# Binder notes: GreA/GreB C-terminal domain protein from Alkalilimnicola ehrlichii

The target is a transcription elongation factor GreA/GreB C-terminal domain-containing protein; the sequence used may be one domain of it. The binder is a 94-residue minibinder.

Target sequence: MSSSDVERLRPLLSVIERRNGGFKKAHLAALAGKLSVCREVSATAVPADIVTMNSLVAVQNLDSGEVYEFRLVFPGGYDAYGAYISVFSQLGSVLIGSKLGSVVALKSPKLQRLKVQEIRFQPEASGRFDL

Starting binder sequence: HSLRELIRAVRDPEKLPETFRIAVEGINRLAEAGDYAGAERLARAFVRALKARAGNPAAREFLERFRRVLKIAVAFGPSEEFRRRMRRAEAEIN

Structure prediction before any mutation:
């Protein structure tokens, strides 16, 4: 993960933890664990095949074949132009730092297996280090 | 922002980008609070308001953008109840 994304995610996740008296949701606890052990690189060194914050991604449901496109955003990062998934949602928490072509799973309310089919926009690959 | 203020703001095409953002944020906030019925009421009210202005190209465009938002909510929402409620709002677009 980029050091820029990690530096922004850790404080926000800490606020959620303090507000709730711990991580009540398993996916937030798992995200915290991922951030604690992940390899950090500068934004200029992030591989183009890694899902980063504000990336536009397409995922495919492996059971239905349906493809979904959305941006991975911080809370409050919504704009008027597209569909979004929060990084603190079940899906967003497993997507951050995922490699193009990998399969991720959502367990609740029912199992969904999703392939990271395309990264249509990665800020770092496009020179957008301000995102 | 009250639901009435949000619905009234849809009438102004120049306010649509901000009104859209507020509606999406509101739906997400209600879902986080577990108020899935409230999230559905907001989503359906916003759909109806946009449809009432369908003669306006901007309102038609934002209705299609909102359809994409609801598609994501149906597919990846936090509970079966939330997904079912968002599906009802999505169906109202047609």
């Amino acid at each position: 993960m980029s050091s820029s994304d990690v530096e922004r995610l850790r404080p926000l996740l800490s606020v959620i933890e303090r507000r709730n008296g711990g991580f009540k949701k398993a996916h937030l606890a798992a995200l915290a664990g991922k951030l604690s052990v992940c390899r950090e690189v500068s934004a200029t060194a992030v591989p183009a095949d890694i899902v980063t914050m504000n990336s536009l991604v397409a995922v495919q449901n492996l059971d239905s074949g349906e493809v979904y496109e959305f941006r991975l955003v911080f809370p409050g990062g919504y704009d008027a132009y597209g569909a979004y998934i929060s990084v603190f949602s079940q899906l967003g928490s497993v997507l951050i730092g995922s490699k193009l072509g990998s399969v991720v799973a959502l367990k609740s309310p029912k199992l969904q297996r999703l392939k990271v089919q395309e990264i249509r926009f990665q800020p770092e690959a496009s020179g957008r280090f301000d995102l | 922002h009250s639901l009435r203020e949000l619905i009234r703001a849809v009438r102004d095409p120049e306010k649509l980008p901000e009104t859209f953002r507020i509606a999406v944020e509101g739906i997400n906030r209600l879902a986080e609070a577990g108020d899935y019925a409230g999230a559905e009421r907001l989503a359906r009210a916003f759909v109806r308001a946009l449809k009432a202005r369908a003669g306006n190209p901007a309102a038609r465009e934002f209705l299609e953008r909102f359809r994409r938002v609801l598609k994501i909510a149906v597919a990846f929402g936090p509970s079966e109840e939330f997904r079912r409620r968002m599906r009802r709002a999505e169906a109202e677009i047609n």

Both the complexes and the binding outcomes described here were computed, not measured.

## The site and the starting interface

The target's site has two parts. One is a largely greasy patch on its strands, including Tyr68, Phe70, Ile85, Leu106 and Leu114, with Leu91 from a helix alongside. The other is a loop running from Gly77 to Ala83, which offers Tyr78, Ala80, Tyr81 and exposed backbone. Pro109 sits in a separate loop.

In the starting model, the binder's fourth helix covered the patch with Ile72, Ala75 and Phe76, while its Phe62 and Arg65 met the 77–83 loop. The second helix reached the same loop through Phe20, Arg21, Glu25 and Asn28. On the fifth helix, Glu80 and Arg83 lay against Pro109.

## Arg83Ile

The first round changed Arg83, on the binder's fifth helix, where its long charged side chain rested on target Pro109. Isoleucine is shorter, uncharged and greasy.

Predicted binding was stronger, and Arg83Ile was carried forward. Ile83 kept the contact with Pro109. A likely reason is that a nonpolar side chain suits proline better than a charged one does.

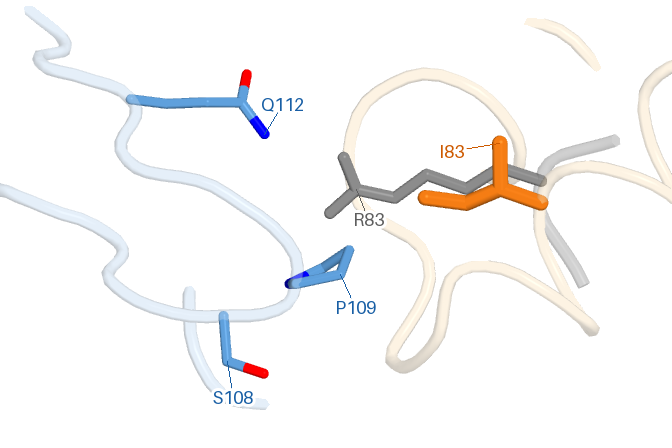
Arg83Ile beside target Ser108, Pro109 and Gln112, with the old side chain in gray, the new one in orange and the target's residues in blue. These views use one predicted model apiece and draw its polar contacts as dashes; the text follows the consensus of the predictions, so the two can differ.

## Phe76Leu/Ser79Thr

Phe76, on the fourth helix, sat deep in the patch against target Tyr68, Ile85, Leu91, Leu106, Gln112 and Leu114. Ser79, in the loop after that helix, only grazed Pro109. This round changed both.

The pair came out behind in the prediction, so neither mutation was kept. Leu76 still met Tyr68, Leu91, Leu106 and Leu114 but lost Ile85 and Gln112, while Thr79 touched Pro109 as lightly as serine had. The smaller, non-aromatic leucine probably filled the patch less well, though the round cannot separate the two mutations.

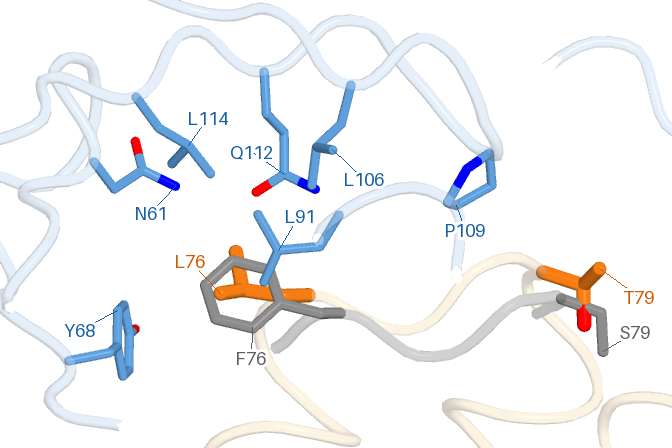
Phe76Leu/Ser79Thr with target Asn61, Tyr68, Leu91, Leu106, Pro109, Gln112 and Leu114.

## Ser79Leu

Here Ser79 was changed alone, from a small polar residue to a bulky greasy one. Its only contact was still the slight one with target Pro109.

Predicted affinity was much lower, and the working design kept Ser79. Leu79 made no lasting contact with the target. Farther away, Phe20 and Phe62 lost Ala80, and Asn28 lost its hydrogen bond to Tyr78. The contacts show a disturbed interface but not how a change in this loop caused it.

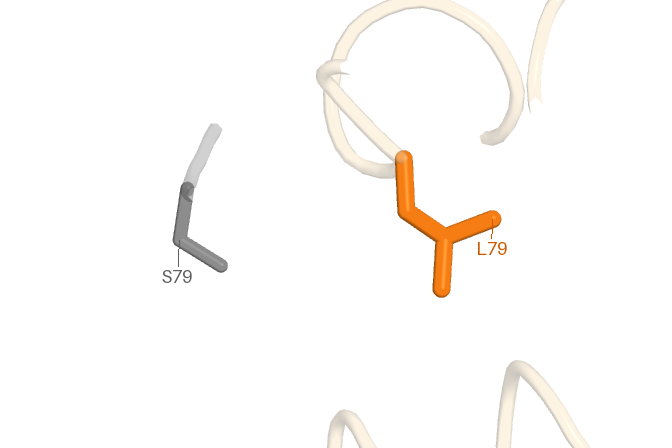
Ser79Leu, with the old binder laid onto the new pose and no target residue close enough to be drawn.

## Glu25Lys/Ile72Met

Glu25, on the second helix, leaned on target Tyr78. Ile72, on the fourth, lay against Tyr68, Phe70 and Ile85. One mutation reversed a charge; the other exchanged a branched greasy side chain for a longer, flexible one.

Together they gave weaker predicted binding and were dropped. Met72 kept all three of isoleucine's contacts, whereas Lys25 left Tyr78 and only brushed Gly76. Asn28 also lost its hydrogen bond to Tyr78. The contact losses point more toward position 25, but the two effects were never separated.

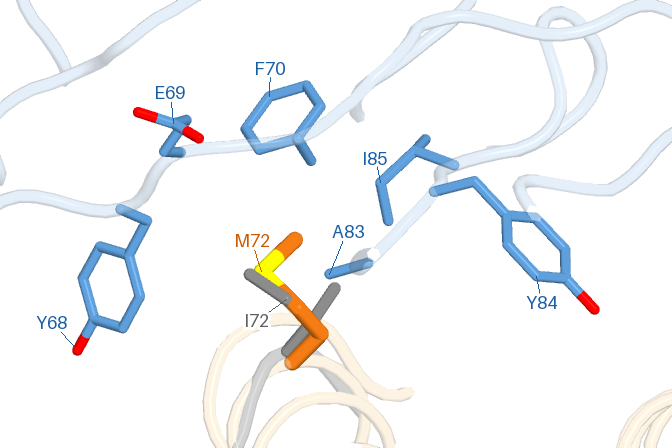
The Ile72Met half of the round, with target Tyr68, Glu69, Phe70, Ala83, Tyr84 and Ile85.

## Ile83Tyr

This round returned to position 83, where the newly installed isoleucine rested on target Pro109. Tyrosine offered a larger, aromatic surface with a polar hydroxyl.

It came out behind in the prediction, and Ile83 stayed. Tyr83 held no steady contact with the target, and neighboring Glu80 lost Pro109 too. The larger side chain was probably too bulky to settle where isoleucine had.

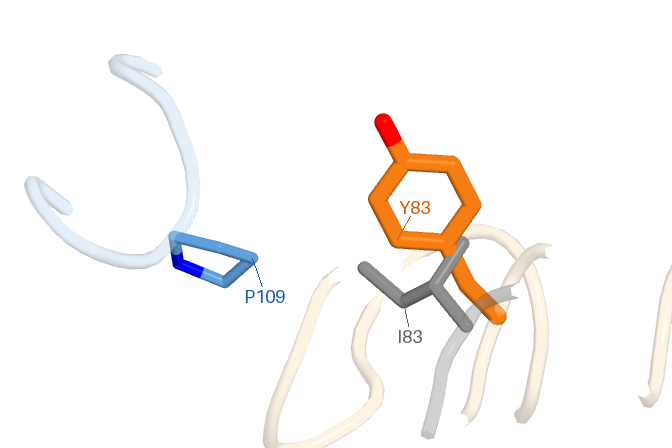
Ile83Tyr beside target Pro109.

## Phe76Glu

Phe76 still occupied the greasy patch, touching target Tyr68, Ile85, Leu91, Leu106, Gln112 and Leu114. Glutamate put a negative charge there.

Predicted binding was far weaker, and the mutation was rejected. The model no longer placed the binder with any confidence, so its new contacts cannot be read. A charged side chain most likely pays a heavy price for being buried among leucines and an isoleucine.

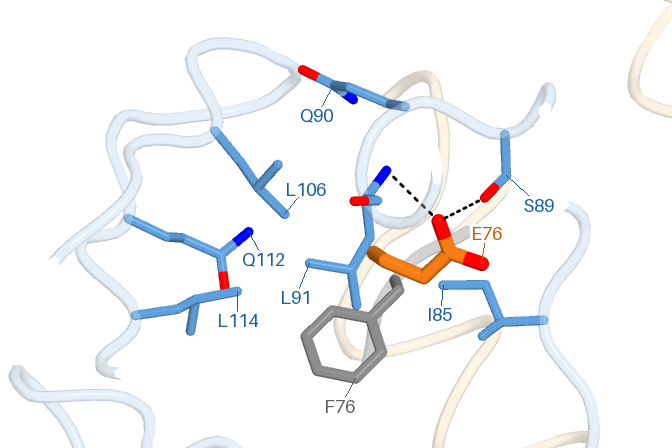
Phe76Glu with target Ile85, Ser89, Gln90, Leu91, Leu106, Gln112 and Leu114.

## Phe20Asn

Phe20, on the second helix, lay against target Ala80. Asparagine gave up the aromatic ring for a small polar side chain able to hydrogen-bond.

Predicted affinity was about the same, and the working design kept Phe20. Asn20's side chain bonded to the backbone of Ala80, while Pro17 and Phe62 now rested on Tyr81. The new hydrogen bond may have made up for the lost greasy contact.

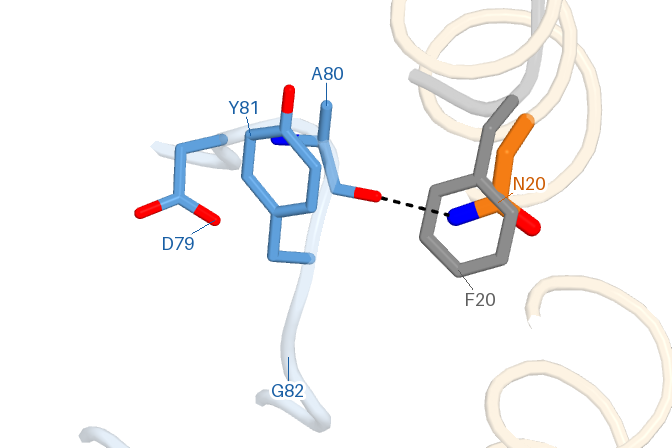
Phe20Asn at the target loop, with Asp79, Ala80, Tyr81 and Gly82.

## Phe76Met

Another round at Phe76 tried methionine, which is greasy like phenylalanine but flexible and non-aromatic. The residue it replaced still touched target Tyr68, Ile85, Leu91, Leu106, Gln112 and Leu114.

The prediction put it far behind, and Phe76 remained. Met76 reached Tyr68, Leu91, Leu106 and Leu114, but not Ile85 or Gln112. On the second helix, Phe20, Glu25 and Asn28 also lost contacts with the target loop. Greasiness alone was apparently not enough here; the aromatic ring seems to matter.

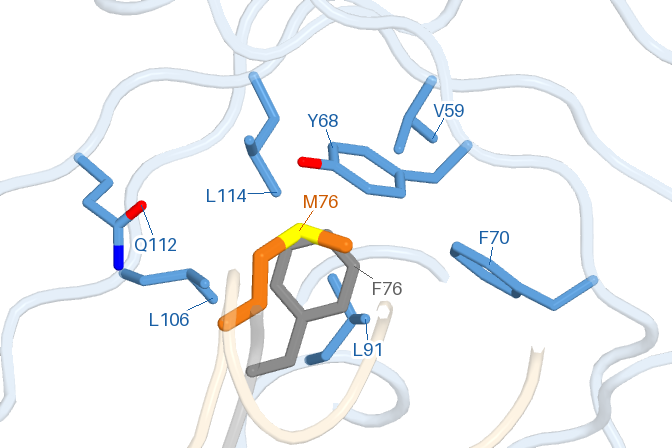
Phe76Met with target Val59, Tyr68, Phe70, Leu91, Leu106, Gln112 and Leu114.

## Ile72Leu

Ile72 touched target Tyr68, Phe70 and Ile85 from the fourth helix. Leucine has the same size and greasiness but branches at a different point.

Nothing much changed in predicted binding, and isoleucine was retained. Leu72 held the original three contacts and added Ala83, while Phe76 lost Ile85 and Lys71 lost Glu66. The near-tie fits a position that needs a greasy side chain of about this size.

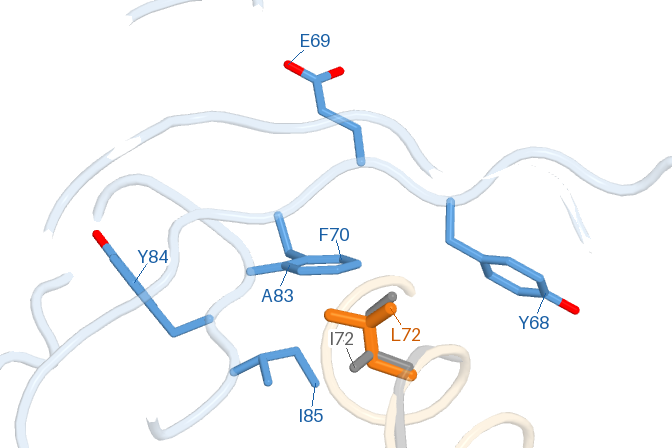
Ile72Leu with target Tyr68, Glu69, Phe70, Ala83, Tyr84 and Ile85.

## Arg21Glu

Arg21, on the second helix, lay across target Tyr78 and Asp79. Glutamate reversed its charge.

Predicted binding was weaker, so Arg21 stayed. Glu21 made no steady contact with the target, and the hydrogen bond from Asn28 to Tyr78 disappeared as well. Repulsion between the new negative charge and Asp79 is a plausible cause.

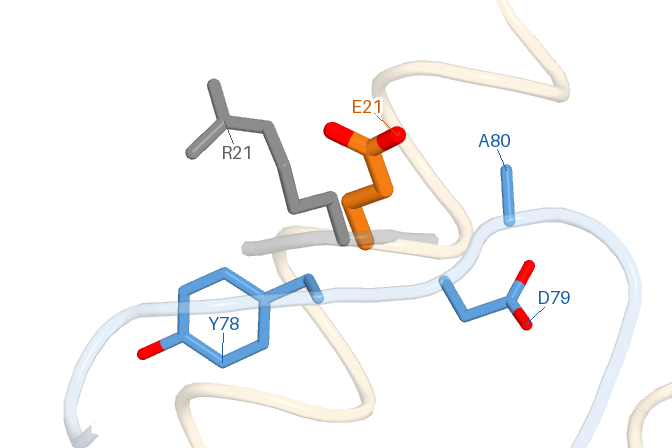
Arg21Glu near target Tyr78, Asp79 and Ala80.

## Asn28Thr

Asn28, farther along the second helix, both touched target Tyr78 and hydrogen-bonded to it. Threonine is smaller but still polar.

The prediction showed no real difference, and asparagine was kept. Thr28 still rested on Tyr78 without the hydrogen bond. That bond therefore seems to have contributed little.

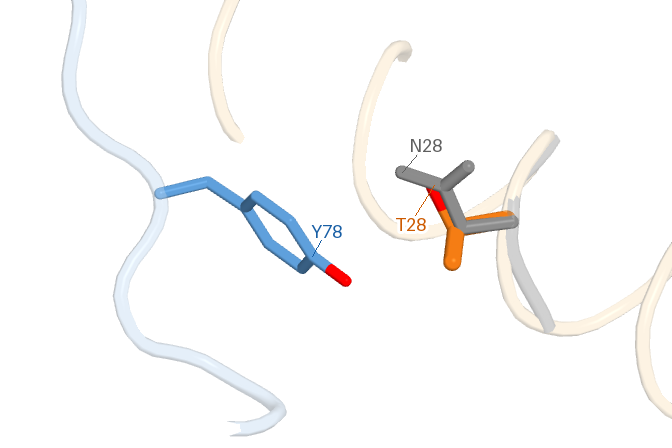
Asn28Thr beside target Tyr78.

## Phe20His/Val24Gln

Two second-helix positions changed together. Phe20 lay against target Ala80, while Val24, one turn on, had no steady contact. Histidine kept an aromatic ring but added polarity, and glutamine replaced a greasy side chain with a longer polar one.

The pair came out ahead in the prediction, and both mutations joined the working design. His20's side chain hydrogen-bonded to the backbone of Ala80 and touched Tyr81. Gln24's side chain bonded to the backbone of Asp79 and Gly82 and lay against Tyr84. Polar side chains probably suit this exposed loop backbone, though the gain cannot be assigned to either mutation.

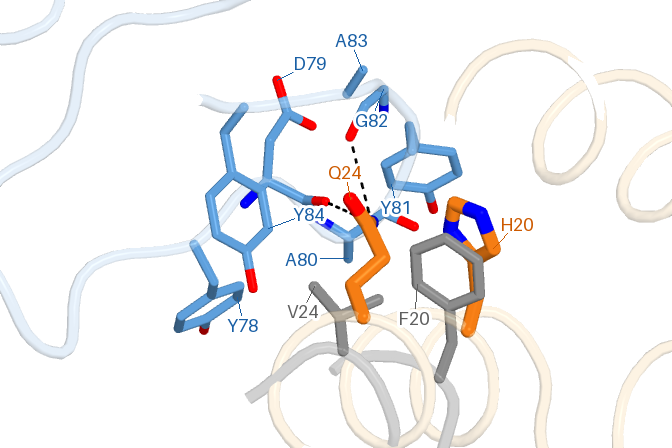
Phe20His/Val24Gln along the target loop, with Tyr78, Asp79, Ala80, Tyr81, Gly82, Ala83 and Tyr84.

## Phe62Glu

Phe62, on the fourth helix, now rested on target Tyr81. Glutamate removed the ring and introduced a negative charge.

Predicted affinity was lower, and Phe62 was retained. Glu62 had no steady contact with the target. Pro17 lost Ala80 and Tyr81, and His20 lost its hydrogen bond to Ala80's backbone. The loss of a greasy aromatic surface against Tyr81 is the likeliest reason.

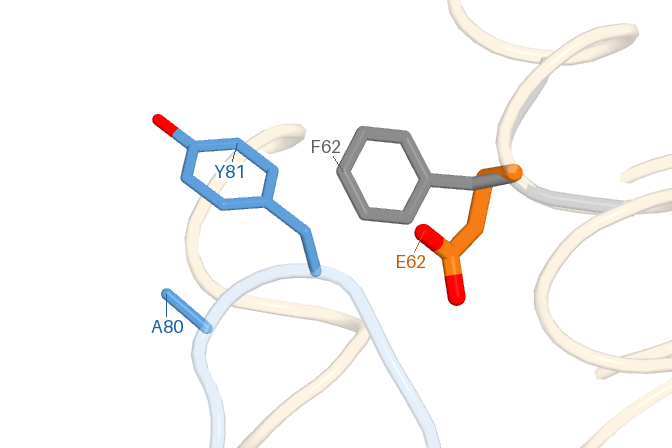
Phe62Glu near target Ala80 and Tyr81.

## Val69Glu

Val69, also on the fourth helix, met target Ala83. Here, too, glutamate replaced a greasy residue.

Predicted binding dropped sharply, and valine stayed. Glu69 still touched Ala83, but Pro17 lost both Ala80 and Tyr81, and His20 bonded to Tyr78 instead of Ala80's backbone. A charge pressed against nonpolar alanine is probably unfavorable.

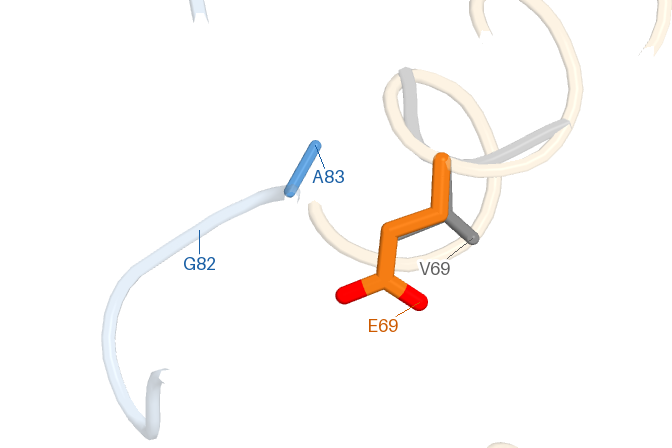
Val69Glu with target Gly82 and Ala83.

## Glu25Tyr

In the working design, Glu25 met the target through its own backbone, which hydrogen-bonded to Tyr84. Tyrosine swapped the charged side chain for a large aromatic one.

Predicted binding was essentially level, and the mutation was not carried forward. Tyr25 kept the same backbone hydrogen bond. Since that bond does not use the side chain, it may explain why the change mattered so little.

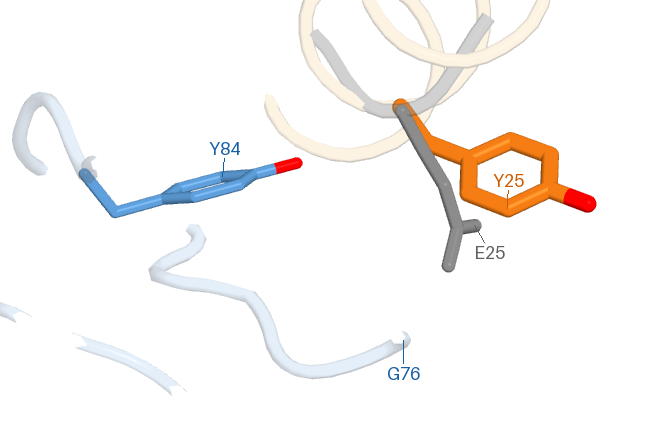
Glu25Tyr near target Gly76 and Tyr84.

## Gln24Arg

Gln24's side chain hydrogen-bonded to the backbone of target Asp79 and Gly82 and lay against Tyr84. Arginine is longer and positively charged.

It fell behind in the prediction, and glutamine stayed. Arg24 reproduced every one of those contacts, and Lys71 even gained a salt bridge with Glu66. The contacts do not explain the weaker result.

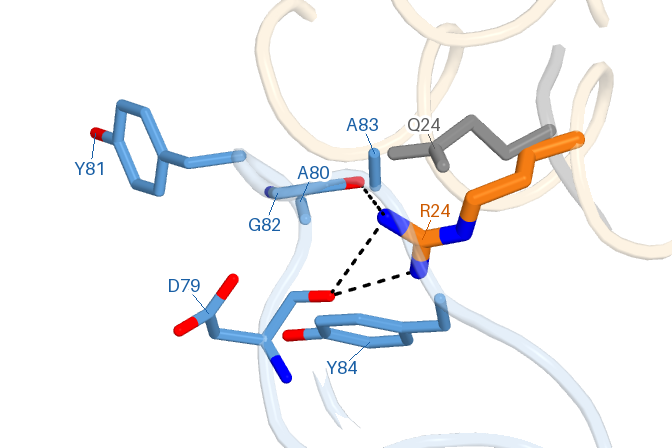
Gln24Arg with target Asp79, Ala80, Tyr81, Gly82, Ala83 and Tyr84.

## Arg21Gly

Arg21 now lay against target Tyr78 and Ala80. Glycine removed its side chain entirely.

Predicted binding was stronger, and Arg21Gly entered the working design. Gly21 made only slight contacts with the loop. Nearby, Gln24 gained a side-chain hydrogen bond to the backbone of Tyr84, and Glu25 gained one to Tyr84. Removing the bulky arginine may have let the helix and loop fit together better.

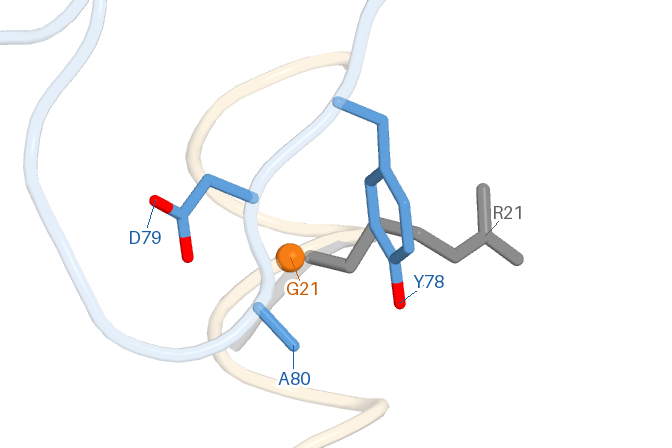
Arg21Gly beside target Tyr78, Asp79 and Ala80.

## Arg65Lys

Arg65, on the fourth helix, touched target Tyr81 and used its side chain to hydrogen-bond to that residue's backbone. Lysine kept the positive charge in a slimmer side chain.

Predicted affinity was lower, and Arg65 was kept. Lys65 preserved both contacts, although Pro17 lost Ala80. Arginine's larger polar group may simply hold this spot better than lysine's single amine.

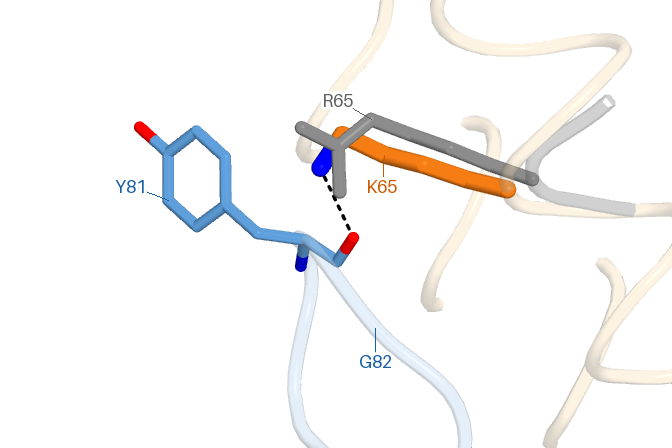
Arg65Lys with target Tyr81 and Gly82.

## The final design

The best design was therefore the one carrying Phe20His, Arg21Gly, Val24Gln and Arg83Ile. Its predicted binding was much stronger than the starting design's, and its interface was modeled with confidence.

Final binder sequence: HSLRELIRAVRDPEKLPETHGIAQEGINRLAEAGDYAGAERLARAFVRALKARAGNPAAREFLERFRRVLKIAVAFGPSEEFIRRMRRAEAEIN

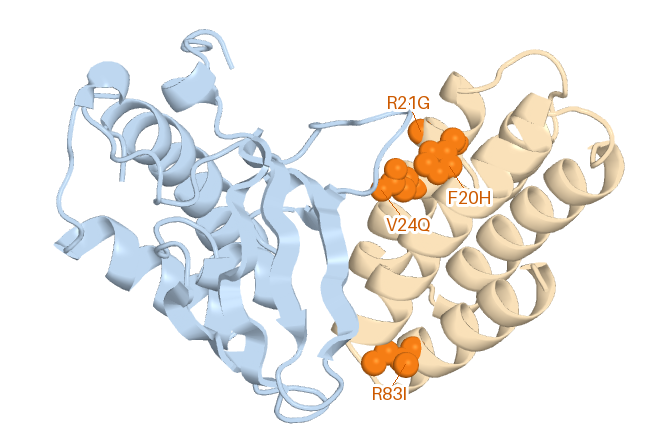
The whole final complex, with the target in pale blue, the binder in pale orange and the side chains that differ from the start shown as orange spheres.

## What this target wants from a binder

The predictions favored a greasy core on the fourth helix. Phe76 was the most demanding position tested: glutamate and methionine were far weaker there, and leucine was weaker when paired with Ser79Thr. Position 72 accepted isoleucine or leucine about equally; methionine was tried only alongside Glu25Lys, so its own effect is unknown. Val69 and Phe62 should stay greasy rather than become glutamate. Arg65 was preferred to lysine.

Against the target's 77–83 loop, the predictions favored neutral polar side chains at positions 20 and 24 that can bond to exposed backbone. His20 and Gln24 were favored as a pair, and arginine at 24 was weaker. Asparagine at 20, tested alone in the earlier design, only matched phenylalanine. At position 21, glycine was preferred to arginine, and glutamate was worse than arginine. Positions 25 and 28 tolerated tyrosine and threonine, respectively.

Near Pro109, a compact greasy residue at position 83 was favored over arginine or tyrosine. Ser79 is best left alone, since leucine there was strongly unfavorable for reasons the contacts do not show. Above all, the predictions argue against putting negative charge into the greasy patch or beside Ala83.